The site on Anopheles gambiae ubiquitin-related modifier 1 homolog poses a problem of mixed chemistry. Nonpolar side chains lie among histidines, acidic residues and open backbone groups, spread across strands, helices and loops. A binder has to cover the greasy surfaces without leaving polar groups buried and unpaired.

The binder here is a nanobody. None of its variants has been made or assayed, so every structure and every effect on binding is a prediction.

Target sequence: MDDSIDEEVISGGSTITVEFSGGAETLFGGVKEHIVPLDGSKIVLLEEMLRWLRDHLLTGDAGLFLQENTVRPGILVMINDTDWDLMGETEYILQPGDHILFISTLHGG

Starting nanobody: QLQLVESGGGLVQAGGSMRLSCAASRNSNLTFMGWHRQAPGKQRELVANIIGGQTKYADSVKGRFTISRDNTKNTVYLQMNSLKVEDTAVYYCAAISMEEGAFYWGQGTQVTVSS

Folding the sequences together gives this model.
Amino acid sequence: MDDSIDEEVISGGSTITVEFSGGAETLFGGVKEHIVPLDGSKIVLLEEMLRWLRDHLLTGDAGLFLQENTVRPGILVMINDTDWDLMGETEYILQPGDHILFISTLHGG
Amino acid sequence: QLQLVESGGGLVQAGGSMRLSCAASRNSNLTFMGWHRQAPGKQRELVANIIGGQTKYADSVKGRFTISRDNTKNTVYLQMNSLKVEDTAVYYCAAISMEEGAFYWGQGTQVTVSS
Repeated sequence: MDDSIDEEVISGGSTITVEFSGGAETLFGGVKEHIVPLDGSKIVLLEEMLRWLRDHLLTGDAGLFLQENTVRPGILVMINDTDWDLMGETEYILQPGDHILFISTLHGG
Repeated sequence: QLQLVESGGGLVQAGGSMRLSCAASRNSNLTFMGWHRQAPGKQRELVANIIGGQTKYADSVKGRFTISRDNTKNTVYLQMNSLKVEDTAVYYCAAISMEEGAFYWGQGTQVTVSS
């Protein structure tokens, strides 16, 4: 993260990639992959990233993605290809370059 | 590298209108473009974003501000109507380039609303 070298370019700071599938992308403009800035957004925990998604990228009804401070039942979460249940769920500490996948399973598969 | 070039800020009377523009310097796959603002002593906050052609607004600006985008020019606009003194802030353009894997900010433009 660099805040003083080039005022026109704040790229290369810590980021993560989020991906939506199974229809979840319809809540996010129909776009399957997004970049989330960690440094400028002061995101440390996955829970904080969920709120950032709600506040900045979510275009549909928030209740279709979040329930309280976690994902709605029926949404699977993978952290770097590992089920988030094994990684601490909402308390997972995000790492630069992480890839978080949200899969909606409400379509019966 | 992608650069965001902002224009259109300045001084305006309360109740007035102003239009901000932000052009991306390259023809990139920009899945996200939008506007944030930072008032004195406050954290930077969302104003309006376009994600995949759909729009999202902060509650404080709904009905008064309109975001639009010209994809052929990689330019996002913010039309601000019924301006209030509380809208005074530095307005920053933001974009995500999936081709470059990065989130970009502009240098900001000052909007000052006088009563």

Residues are numbered sequentially along each chain, not by an antibody scheme. Each round edits the incumbent, the best design so far, and is judged against it.

## Round 1: positions 96 and 101

What do I96S and G101F do together in CDR3? They are predicted to be beneficial. Gly101 only grazes target Thr15 and Ile35, whereas Phe101 packs against Ile35 and makes a backbone hydrogen bond to Thr15. The smaller Ser96 keeps the contact that Ile96 has with target Ile35. Elsewhere, binder His36 now meets target His56, and binder Trp105 gains a backbone hydrogen bond to target Ser11.

An aromatic ring plausibly covers the nonpolar isoleucine better than glycine can, but neither edit can be credited alone. Both carry forward.

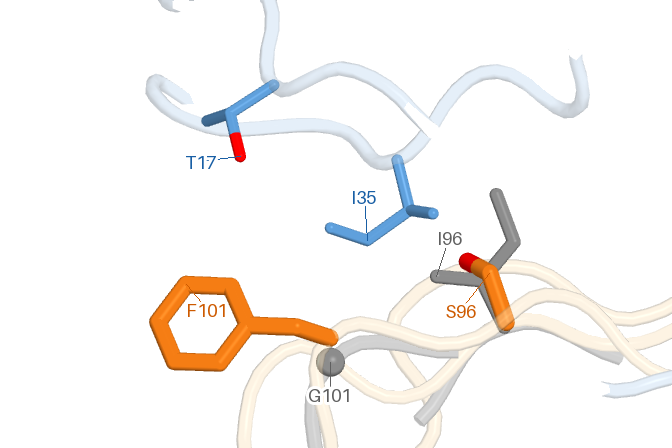
G101F and I96S beside target Thr17 and Ile35, with old side chains gray, new ones orange and target residues blue. In every panel, a dashed line is a polar contact in that particular model; a bond that most other predictions lack is treated as absent in the text.

## Round 2: position 98

How does M98Y, in CDR3, fare? Predicted binding is essentially unchanged. Met98 lies along target strand residues Glu33, His34 and Ile35. Tyr98 keeps Glu33 and Ile35 but exchanges His34 for target Thr17. The trade appears even, suggesting room for an uncharged ring here. The incumbent keeps Met98.

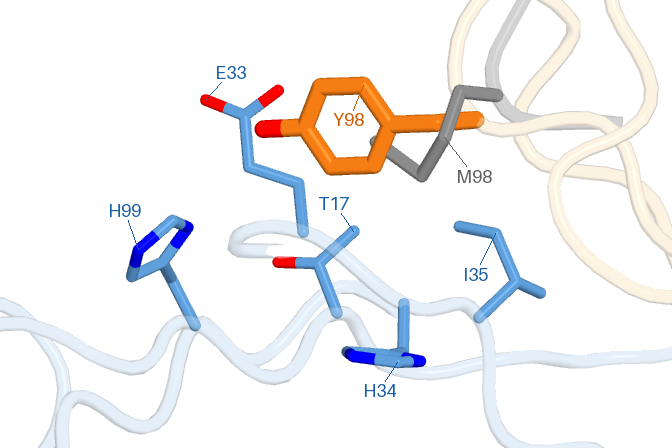
M98Y with target Thr17, Glu33, His34 and Ile35.

## Round 3: positions 49 and 98

What follows from N49Q in CDR2 with M98V in CDR3? The result is a predicted loss. Gln49, like Asn49, hydrogen bonds to the backbone of target His56, and Val98 touches the same target residues as Met98. However, binder Trp105 loses its backbone hydrogen bond to target Ser11.

A longer amide or a shorter, branched side chain might alter how the nanobody sits, but the local contacts do not explain the loss. Neither edit is kept.

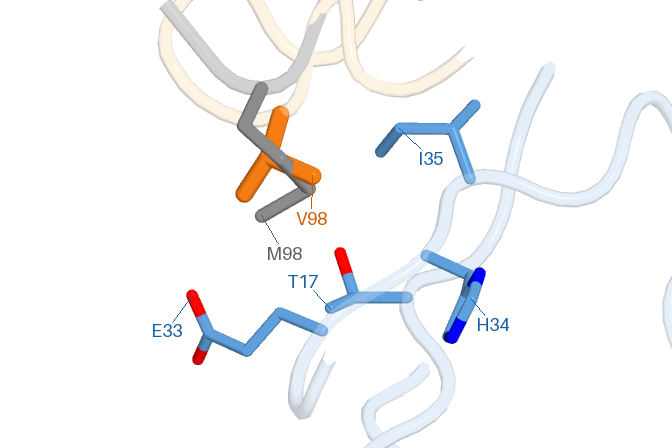
M98V with target Thr17, Glu33, His34 and Ile35.

## Round 4: positions 31, 32 and 104

What happens when T31G and F32M in CDR1 join Y104H in CDR3? Predicted binding is improved. Thr31 only brushes target Val31 and Glu33, and Gly31 has no steady contact. Met32 rests on target Leu57, as Phe32 does. Tyr104 skims target Ser11 and Gly12, while His104 skims only Ser11.

Flexible methionine may fit the leucine more easily than a rigid ring, though the contacts offer no clear cause. All three edits enter the incumbent.

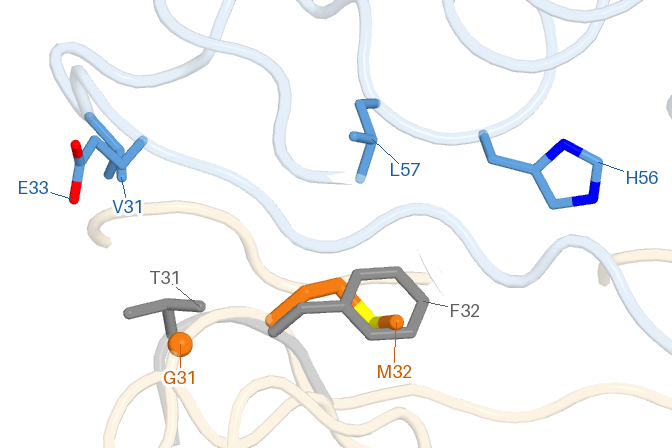
F32M and T31G near target Val31, Glu33, His56 and Leu57.

## Round 5: positions 49, 51 and 52

How does CDR2 respond to N49H, I51F and G52P? The combination is predicted to be strongly deleterious. In the incumbent, Asn49 bonds to the backbone of target His56, Ile51 packs against target Val31 and Leu57, and Gly52 lightly touches target Gly29 and Val31.

The variant cannot be placed reliably, so its contacts are unknown. The rings may crowd the surface, and proline may forbid a backbone shape that glycine allows. The incumbent stands.

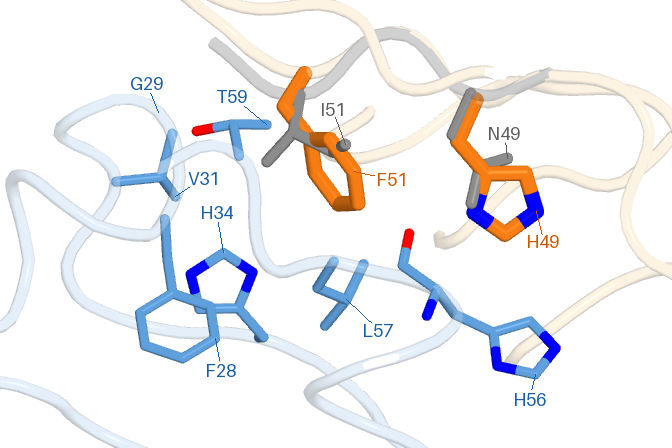
I51F and N49H laid onto the incumbent's pose, near target Val31, His56 and Leu57.

## Round 6: position 98

What is the effect of M98R alone? By the model, the nanobody is far less likely to bind. Met98's packing on target Glu33, His34 and Ile35 gives way to no dependable arrangement.

Pairing arginine with the glutamate looks attractive on paper, but this position also faces an isoleucine. Since bulky tyrosine is tolerated in round 2, charge seems a likelier problem than size alone. Met98 stays.

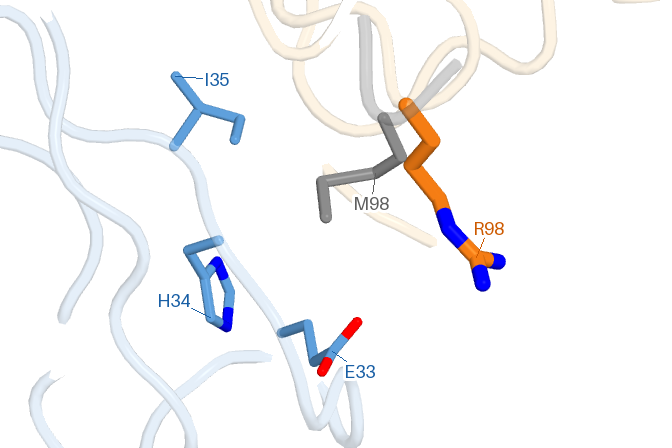
M98R laid onto the incumbent's pose, beside target Glu33, His34 and Ile35.

## Round 7: position 54

What does Q54Y do in CDR2? It brings a large predicted loss. Gln54 packs against target loop residues Gly29 and Thr59 and hydrogen bonds to the threonine. Tyr54 still touches both, but the hydrogen bond is gone and the nanobody shifts on the target. A rigid ring probably cannot put its hydroxyl where the flexible amide reaches. Gln54 is retained.

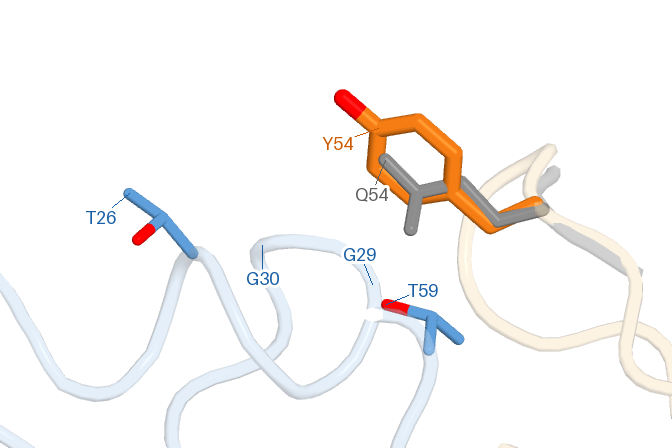
Q54Y with target Thr26, Gly29, Gly30 and Thr59.

## Round 8: positions 97, 103 and 104

How do S97Y, F103H and H104Y act together in CDR3? Predicted binding is sharply reduced. Beforehand, Phe103 lies against target Pro37, while Ser97 grazes target Ile35 and His104 grazes target Ser11. Afterward, the model finds no trustworthy placement.

Histidine may be too polar a partner for the proline ring, or Tyr97 may lack room, but these possibilities cannot be separated. All three edits are dropped.

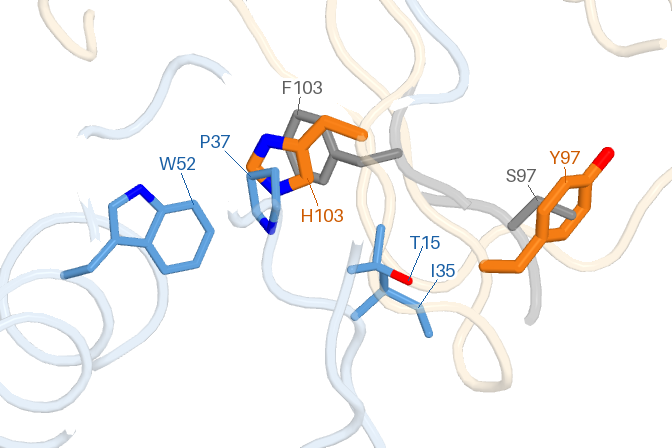
F103H and S97Y laid onto the incumbent's pose, near target Thr15, Ile35, Pro37 and Trp52.

## Round 9: position 51

What comes of I51Y by itself? This CDR2 edit is predicted to be highly deleterious. Ile51 sits against target Val31 and Leu57, an aliphatic patch that matches its chemistry. With Tyr51, the position of the nanobody becomes uncertain. The patch probably cannot accommodate a large ring with a polar tip, and the incumbent keeps Ile51.

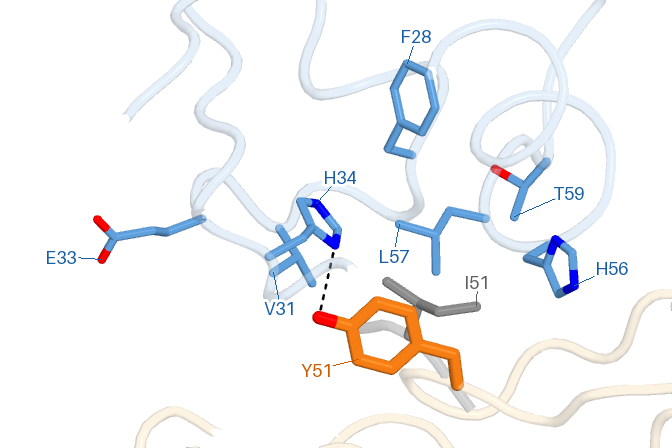
I51Y among target Phe28, Val31, His56, Leu57 and Thr59.

## Round 10: positions 51 and 98

What about I51V together with M98L? Predicted binding is reduced. Val51, a carbon shorter than isoleucine, still reaches target Leu57 but no longer target Val31. Leu98 preserves methionine's contacts with target Glu33, His34 and Ile35. Looser packing at binder position 51 is a reasonable explanation, although leucine's branching could also matter. Neither edit carries forward.

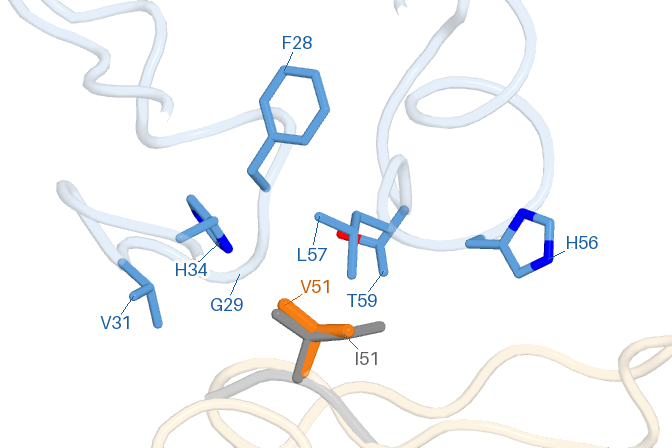
I51V among target Phe28, Val31, Leu57 and Thr59.

## Round 11: position 31

How does G31T, a return to the starting residue in CDR1, fare? It gives a predicted gain. Gly31 has no lasting contact, whereas Thr31 packs against target Val31, probably helped by its methyl group.

This single edit suggests that the gain in round 4 comes from F32M, Y104H or both, despite the glycine. A favorable group of edits can hide an unfavorable member. Thr31 joins the incumbent.

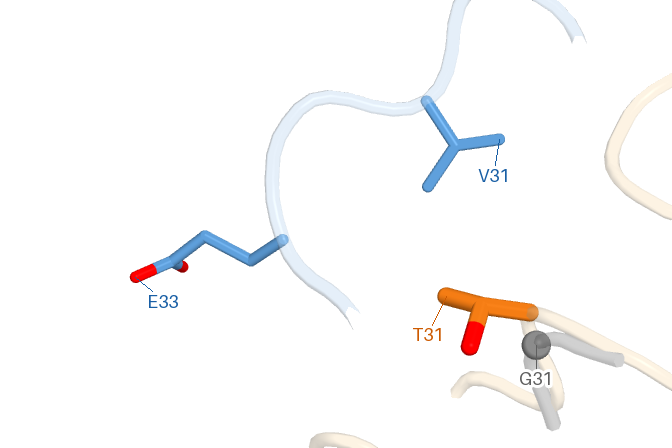
G31T beside target Val31 and Glu33.

## Round 12: positions 51, 53 and 101

What results from I51T and G53R in CDR2 with F101V in CDR3? The model rates this variant much less likely to bind. In the incumbent, Ile51 meets target Leu57 and Gly53 brushes target Gly29. Binder Phe101 covers target Ile35 and makes a backbone hydrogen bond to target Thr15.

No reliable complex emerges for the variant. Threonine and valine offer less nonpolar surface than the residues they replace, and arginine adds bulk and charge, so any of them could contribute. None is kept.

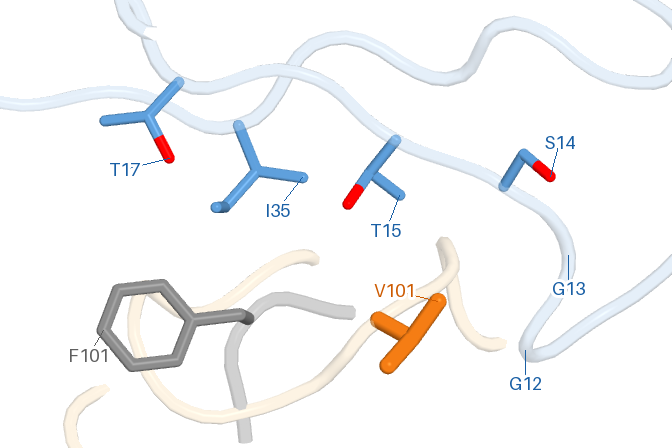
F101V laid onto the incumbent's pose, near target Thr15, Thr17 and Ile35.

## Round 13: position 31

What does T31R do in CDR1? A large loss is predicted. Binder Thr31 rests against target Val31, but with Arg31 the model cannot settle on a binding position. A long, charged side chain presumably suits this small nonpolar contact poorly. As in round 6, having target Glu33 nearby does not make arginine favorable. Thr31 remains.

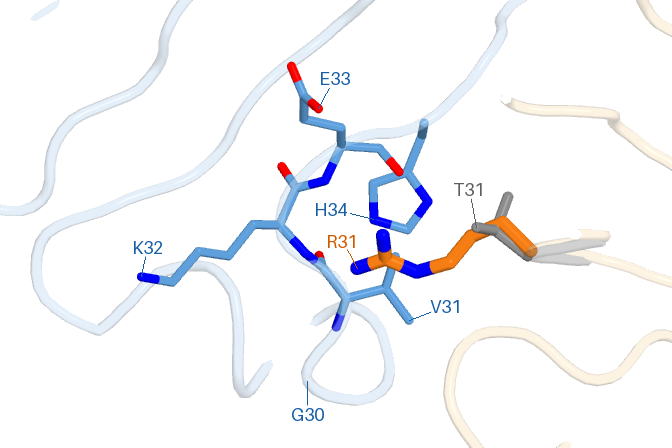
T31R laid onto the incumbent's pose, beside target Val31, Lys32 and Glu33.

## Round 14: positions 98 and 103

How does M98Y behave alongside F103L in CDR3? The pair is predicted to be severely deleterious. In the incumbent, Met98 lies along target Glu33, His34 and Ile35. Binder Phe103 packs against target Pro37 and Trp52, and its backbone hydrogen bonds to that of target Gly12. The variant's placement is too uncertain to assign contacts.

Because M98Y is neutral in an earlier background, suspicion falls on losing the Phe103 ring, though F103L is not tried alone. The incumbent is unchanged.

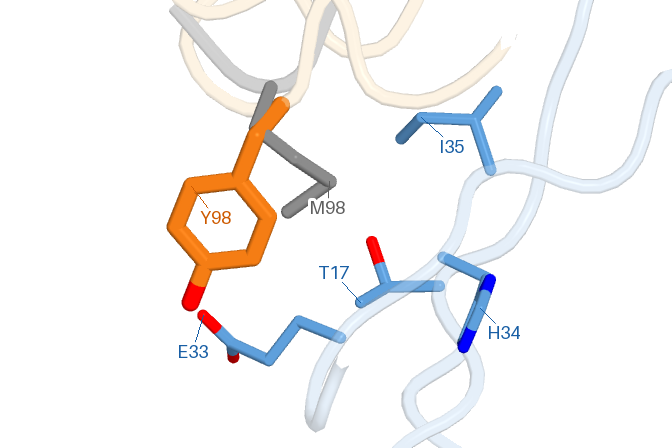
M98Y laid onto the incumbent's pose, with target Thr17, Glu33, His34 and Ile35.

## Round 15: positions 51 and 96

What happens with I51V in CDR2 and S96L in CDR3? Predicted binding is greatly reduced. Val51 keeps isoleucine's contact with target Leu57 and adds target Thr59, while Leu96 keeps serine's contact with target Ile35 and adds target Leu57. Yet the nanobody moves: its Arg44 leaves target Val9, and its Leu46 and Lys56 leave target His56.

The larger leucine, perhaps with the smaller valine, may tilt the interface, so that local contacts come at the expense of distant ones. Both edits are discarded.

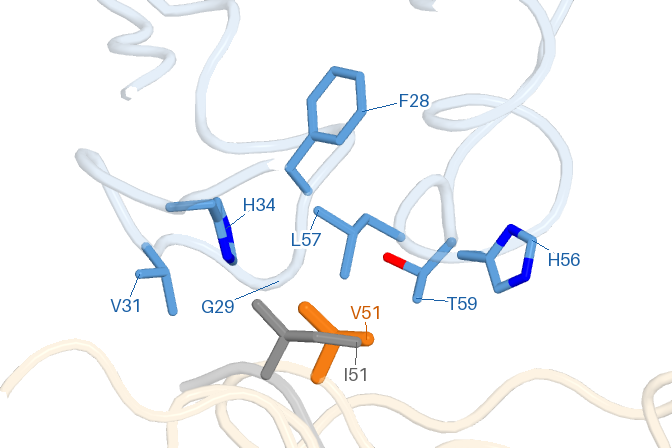
I51V with target Val31, His56, Leu57 and Thr59.

## Round 16: positions 49 and 55

What do N49P and T55P do to CDR2? They produce a large predicted loss. Asn49 hydrogen bonds to the backbone of target His56, and Thr55 just reaches target Thr59. The variant has no credible modelled position. Proline lacks asparagine's side-chain amide and restricts the backbone, so the edits may both remove a bond and distort CDR2. The incumbent stays.

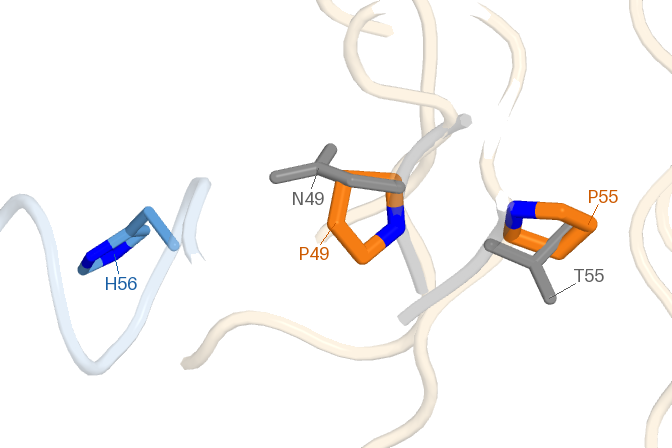
N49P and T55P laid onto the incumbent's pose, near target His56.

## What the predictions favor

The best design is the incumbent from round 11. It differs from the start by F32M, I96S, G101F and Y104H, its predicted binding is much improved, and its interface is modelled with confidence.

Final nanobody: QLQLVESGGGLVQAGGSMRLSCAASRNSNLTMMGWHRQAPGKQRELVANIIGGQTKYADSVKGRFTISRDNTKNTVYLQMNSLKVEDTAVYYCAASSMEEFAFHWGQGTQVTVSS

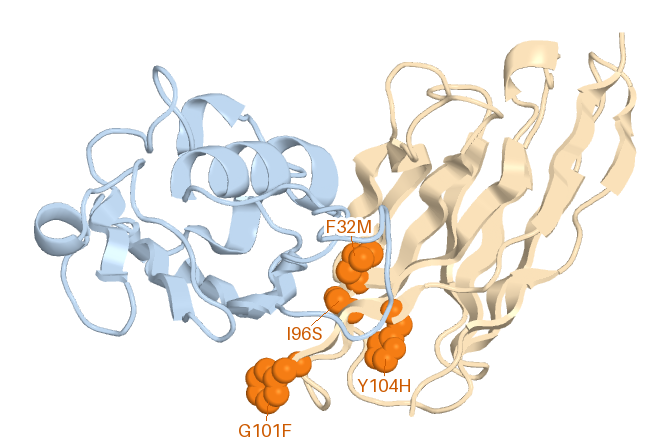
The whole final complex, with the target pale blue, the binder pale orange and side chains that differ from the start as orange spheres.

The predictions favor uncharged, well-fitted side chains over the target's nonpolar patches. In CDR3, Met98, Phe101 and a small Ser96 surround target Ile35, with tyrosine tolerated at 98 as a single edit, while aromatic Phe103 meets target Pro37 and Trp52. Binder Ile51 supplies a medium aliphatic partner for target Leu57, and binder Thr31 a compact one for target Val31. In the framework, Leu46 rests on target His56, and Arg44 and Trp105 engage the target loop from Val9 to Ser11.

The favored polar contacts run mostly to the target's backbone: binder Asn49 to target His56, and binder Lys56 to target Arg54 and Leu58. Binder Gln54 adds a flexible amide that bonds to target Thr59.

Single edits argue against arginine at binder positions 31 and 98 and tyrosine at 51 and 54. Combined edits suggest, less firmly, avoiding proline in CDR2, replacing Asn49, shrinking Ile51, placing leucine at 96, or giving up the phenylalanines at 101 and 103.